The target is a cupin type-2 domain-containing protein from Rhodobacterales.

Target sequence: MSEEISLPMPIGSTEVLLRMDEVEFPPGAVASRHIHPGDGIRFLTSGKLRIVSDHHEEKATPGHAWFETASSPVRAEASPDHPMTSFVRRMVLPTTFSGKPTINILDEDEAKLPRHQITRSHFDEIVHLDGG

Starting nanobody, numbered sequentially: QVQLQESGGGLVQAGGSLRLSCAASRSSEIIFIVNWYRQPPGMQRELVATIRRDGRTNYADSVKGRFTISRDRARNTVYLQMNSLKPEDTGVYYCNAIAFKRRSIDVYQYWGQGTQVTVSS

All structures and outcomes here are a model's predictions, plausible but untested by experiment.

## Mutant 1

Problem: Binder Phe32 packs against target Met20, Val88 and His122, while Arg102 pairs with target Glu125. What follows from p.Phe32Lys and p.Arg102Asp?

Solution: The calculation strongly disfavors this mutant and cannot place it reliably. Charge on a largely nonpolar patch, or an acid facing glutamate, could be responsible.

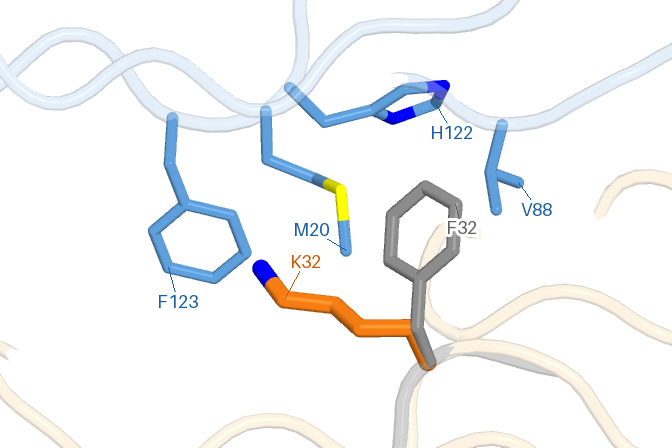
Overlay of p.Phe32Lys (old side chain gray, new orange) with target Met20, Val88 and His122 (blue). Only one of the repeated predictions is pictured each time, with dashes for its possible hydrogen bonds; a bond that most other predictions lack is treated as absent in the text.

## Mutant 2

Problem: Binder Ile33 touches target Thr45 and Val88; Asp106 has no steady partner. How do p.Ile33Leu and p.Asp106Glu fare?

Solution: This better predicted binder becomes the working design. Leu33 keeps Val88 and Glu106 stays unpaired. New hydrogen bonds from binder Tyr37 and Gln109 to the target backbone may explain the gain.

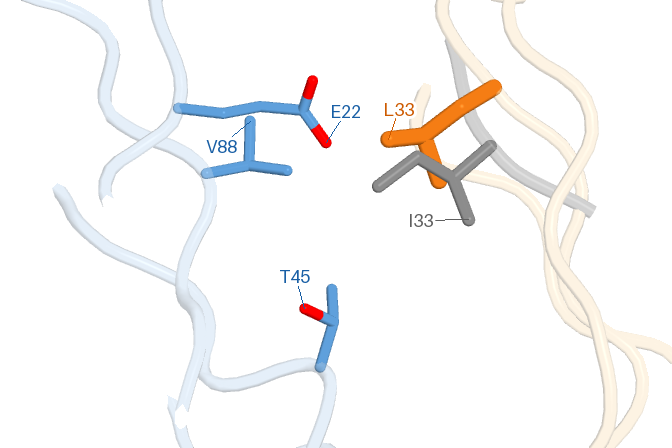
p.Ile33Leu beside target Thr45 and Val88.

## Mutant 3

Problem: Binder Phe32 and Leu33 share target Val88, with Phe32 also covering Met20 and Phe123. What do p.Phe32Gln and p.Leu33Lys do?

Solution: Binding is much less likely, by the model, and no dependable pose emerges. Polar side chains probably suit this greasy surface poorly.

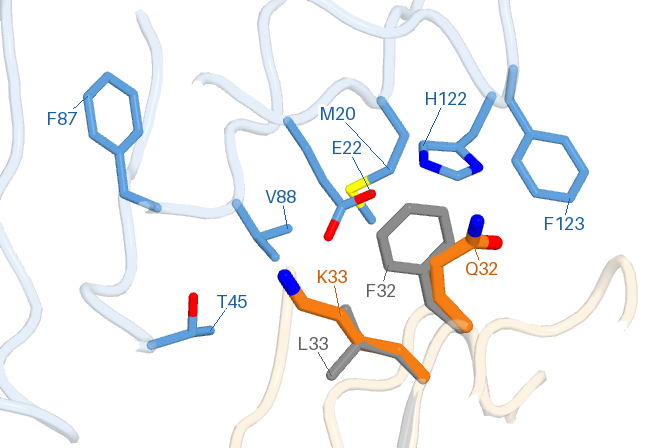
Overlay of p.Phe32Gln and p.Leu33Lys near target Met20, Val88 and Phe123.

## Mutant 4

Problem: Binder Arg53 rests on target Phe123, and Ser104 makes a backbone hydrogen bond with target Arg90. What about p.Arg53Tyr with p.Ser104Lys?

Solution: The mutant is predicted to bind more tightly, and both replacements are kept. Both contacts persist, and binder Arg103 now packs against target Glu125. An aromatic ring may suit Phe123 better, though neither replacement is tested alone.

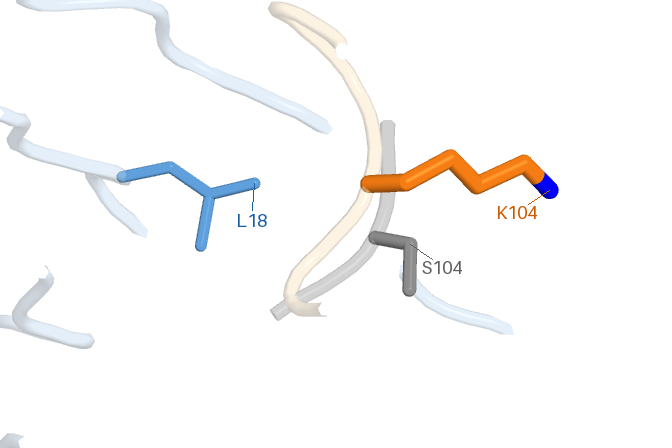
p.Ser104Lys near target Leu18.

## Mutant 5

Problem: Binder Ser28 has no steady partner, Lys101 makes a backbone bond with target Arg90, and Gln109 packs on target Phe43 while hydrogen-bonding to Glu3 and Gly63. What comes of p.Ser28Asn, p.Lys101Ser and p.Gln109Asn?

Solution: The result is a far poorer predicted binder. The pose moves, and Ser101 keeps its bond, but Asn109 only grazes Phe43. The shorter amide may fall short of its former partners.

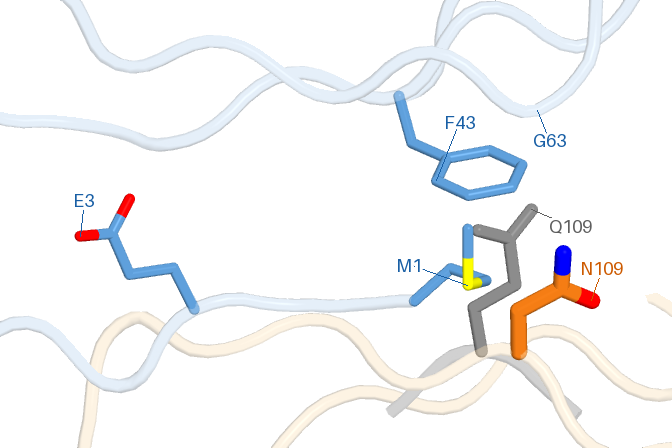
p.Gln109Asn with target Glu3, Phe43 and Gly63.

## Mutant 6

Problem: Binder Phe100 lies against target Met20, Arg90 and Phe123, and Gln109 links target Glu3, Phe43 and Gly63. How does p.Phe100Thr combine with p.Gln109Asn?

Solution: Much weaker binding is predicted. Thr100 just brushes Arg90, Asn109 retains only Phe43, and binder Arg103 loses its salt bridge to target Glu125. Loosening both sites together may be the cost.

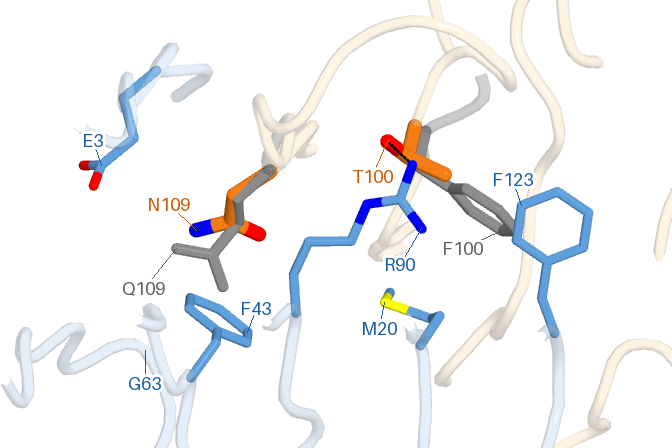
p.Phe100Thr and p.Gln109Asn with target Glu3, Met20, Phe43 and Arg90.

## Mutant 7

Problem: Binder Arg52 and Arg103 form salt bridges with target Glu22 and Glu125, respectively, and Phe100 covers target Met20, Arg90 and Phe123. What happens with p.Arg52Pro, p.Phe100Trp and p.Arg103Lys?

Solution: The calculation heavily disfavors them. In an altered pose, Trp100 keeps the old ring's partners, but Pro52 cannot pair with Glu22 and Lys103 moves to target Asp130. The lost salt bridges are plausible causes.

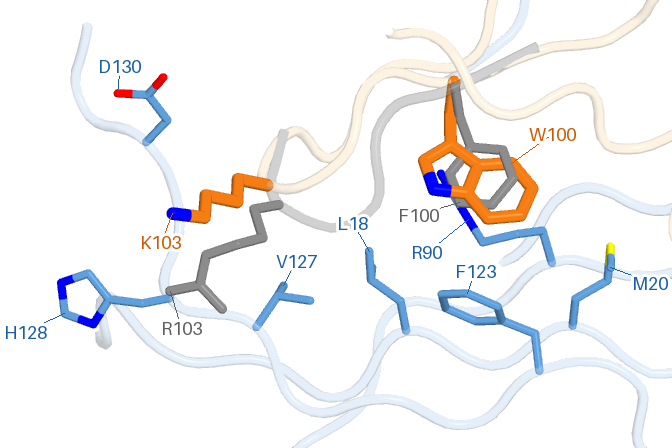
Overlay of p.Phe100Trp and p.Arg103Lys near target Met20, Arg90 and Asp130.

## Mutant 8

Problem: Binder Lys101 bonds to target Arg90, and Gln109 to target Glu3 and Gly63. What do p.Lys101Ser and p.Gln109Asn do by themselves?

Solution: By the model, this mutant is far less likely to bind. Ser101 holds its backbone bond, while Asn109 packs on target Phe43 without the hydrogen bonds, which may matter in this pose. Mutant 5's decline evidently does not require p.Ser28Asn.

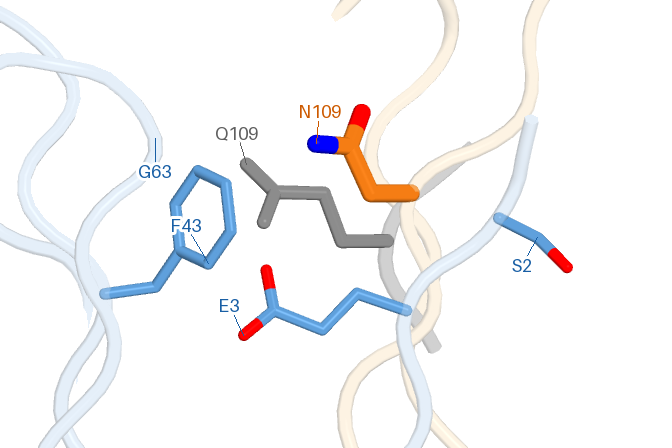
p.Gln109Asn beside target Glu3, Phe43 and Gly63.

## Mutant 9

Problem: Binder Leu33 touches target Val88, and Phe100 touches target Met20, Arg90 and Phe123. Where do p.Leu33Asp and p.Phe100Asn lead?

Solution: They give a much poorer predicted binder with no trustworthy pose. Burying an acid against valine is probably costly, though Asn100 may contribute.

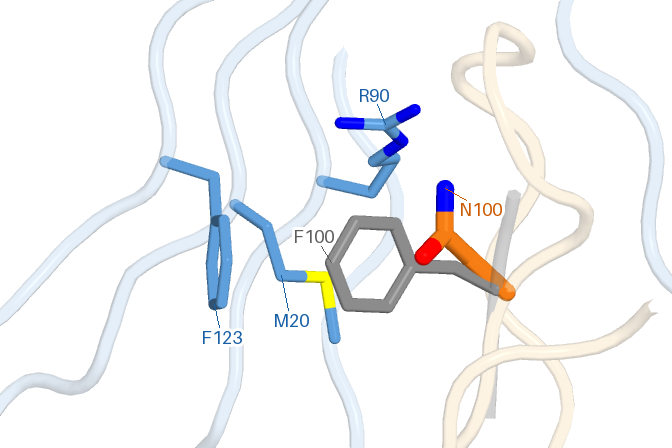
Overlay of p.Phe100Asn with target Met20, Arg90 and Phe123.

## Mutant 10

Problem: Binder Arg56 sits near the like charge of target Arg120, and Tyr108 packs on target Glu4. What is the effect of p.Arg56Asn and p.Tyr108Val?

Solution: The mutant is sharply disfavored by the calculation, which settles on no pose. Removing a repulsion might have helped, and the contacts leave the decline unexplained.

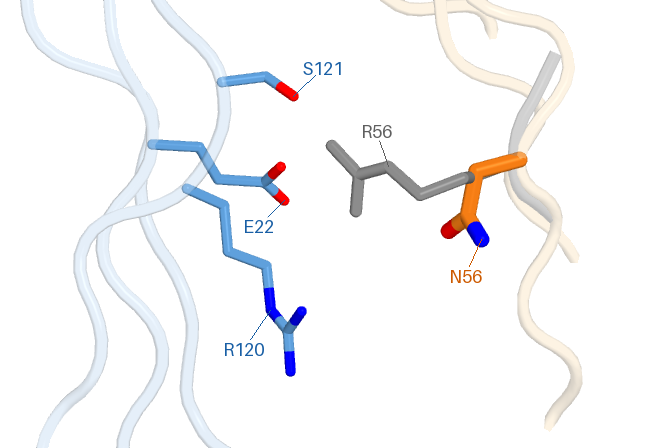
Overlay of p.Arg56Asn near target Glu22 and Arg120.

## Mutant 11

Problem: Binder Ile105 meets target Leu7 and Val92, while Tyr108 meets target Glu4. How do p.Ile105Phe and p.Tyr108Lys perform?

Solution: Binding is predicted to be far weaker. The binder repositions, Phe105 spreads over target Ile5, Ile41, Phe67 and their neighbors, and Lys108 finds no steady partner. The bulky ring may force a less favorable fit.

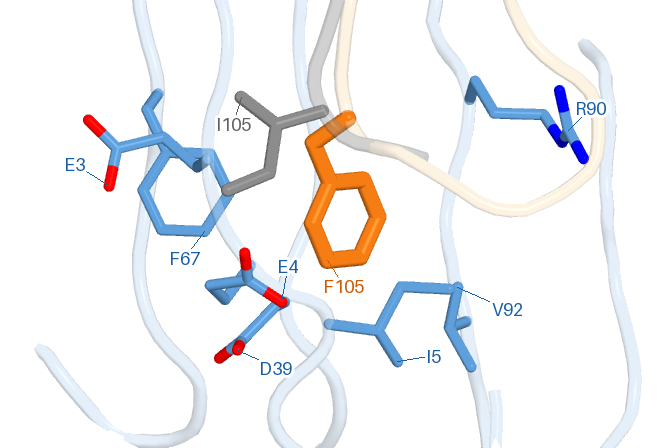
Overlay of p.Ile105Phe with target Ile5, Phe67 and Val92.

## Mutant 12

Problem: Binder Phe100 packs on target Met20, Arg90 and Phe123, and Lys101 makes a backbone bond with Arg90. What if p.Phe100Thr accompanies p.Lys101Ser?

Solution: The calculation favors this pair, which enters the working design. The pose changes: Thr100 hydrogen-bonds to Arg90, Ser101 keeps its bond, and binder Ile30 reaches Met20. Small hydroxyl side chains may fit better around Arg90. Each fared badly alongside p.Gln109Asn, so context matters.

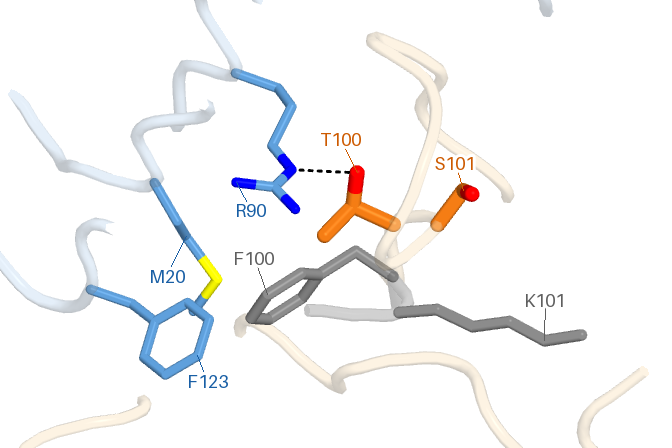
p.Phe100Thr and p.Lys101Ser with target Met20, Arg90 and Phe123.

## Mutant 13

Problem: Binder Asp54 touches target His122, and Ile105 now nestles among target Asp39, Phe67, Arg90, Met91 and Val92. What do p.Asp54Tyr and p.Ile105His bring?

Solution: This mutant is much less likely to bind, by the model. Tyr54 hydrogen-bonds to target Glu22 and His105 to Arg90, but binder Arg56 loses its Glu22 salt bridge. That loss, or a polar ring among nonpolar neighbors, may outweigh the new bonds.

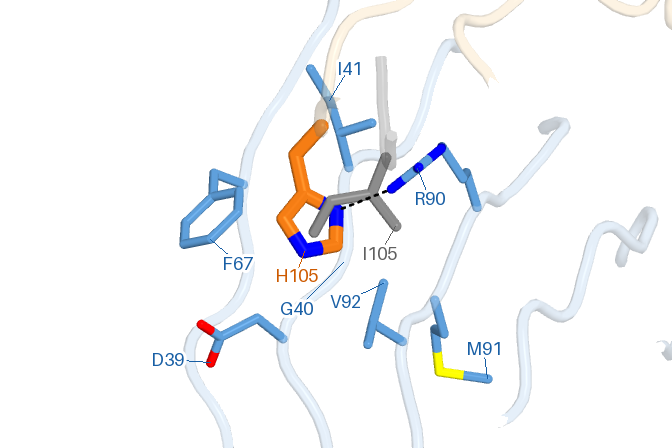
p.Ile105His among target Phe67, Arg90 and Val92.

## Mutant 14

Problem: Binder Tyr53 now packs on target Met20 and His122, and Ile98 on target Phe43. What results from p.Tyr53Arg and p.Ile98Val?

Solution: A far poorer predicted binder results. Val98 still reaches Phe43, but the pose slips, Arg53 has no steady partner, and binder Ile30 leaves Met20. Losing the ring is the likelier cause, although it is not isolated.

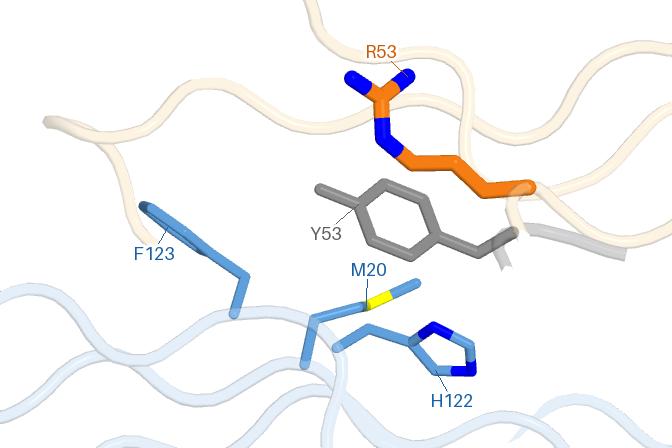
p.Tyr53Arg near target Met20, His122 and Phe123.

## Mutant 15

Problem: Binder Glu29 and Tyr108 lack steady partners, and Gln109 now only skims target Phe43. How do p.Glu29Leu, p.Tyr108Ser and p.Gln109Asn fare?

Solution: Tighter binding is predicted, and all three are kept. Leu29 stays free, Ser108 packs on target Glu4, and Asn109 packs on Phe43 while pairing backbones with target Glu3. With Gln109's earlier hydrogen bonds already gone, shortening it probably costs little, and smaller residues may let the loop lie along the target's first strand.

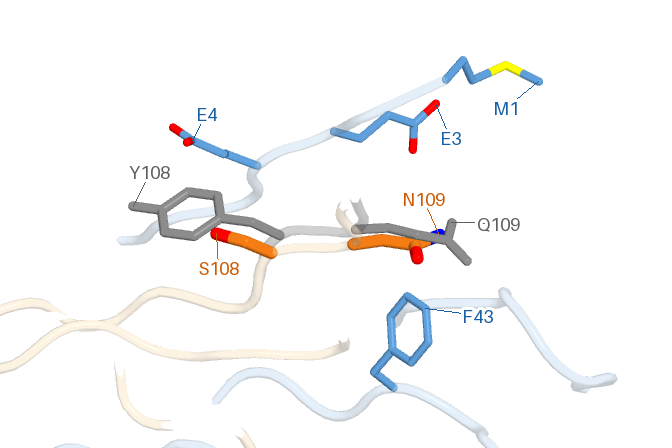
p.Tyr108Ser and p.Gln109Asn with target Glu3, Glu4 and Phe43.

## What the target wants

Mutant 15 is the best design overall, a far better predicted binder than the starting nanobody.

Final sequence: QVQLQESGGGLVQAGGSLRLSCAASRSSLIIFLVNWYRQPPGMQRELVATIRYDGRTNYADSVKGRFTISRDRARNTVYLQMNSLKPEDTGVYYCNAIATSRRKIEVSNYWGQGTQVTVSS

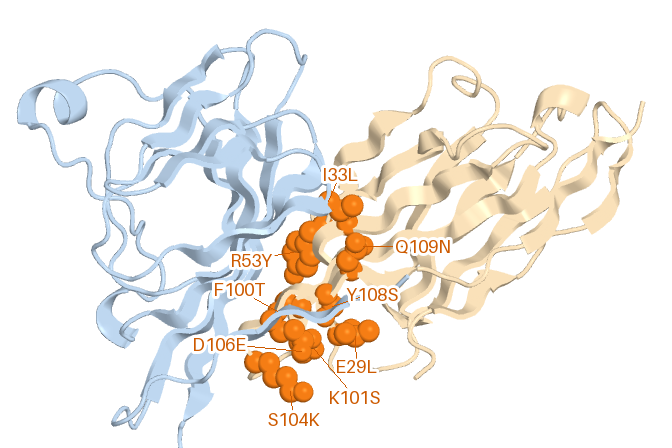
The final complex, with the target pale blue, the binder pale orange and changed side chains as orange spheres.

The predictions favor nonpolar or aromatic side chains at binder positions 30, 32, 33 and 53, covering target Met20, Thr45, Val88, His122 and Phe123. Beside them, binder Arg52 and Arg56 supply positive charge for target Glu22 and Glu24.

In the long CDR3 loop, the model favors Thr100 and Ser101 together at target Arg90. Aliphatic Ile98, Ile105 and Val107 cover target Leu7, Ile41, Phe43 and Val92, while the backbone at binder positions 105, 107 and 109 pairs with target Leu7, Ile5 and Glu3.

The predictions argue against charge at binder positions 32 and 33, rings at 105, losing Arg52, Tyr53 or Arg56, and shortening Gln109 while it holds hydrogen bonds. Every mutant combines replacements, so these preferences remain inferences that depend on the pose.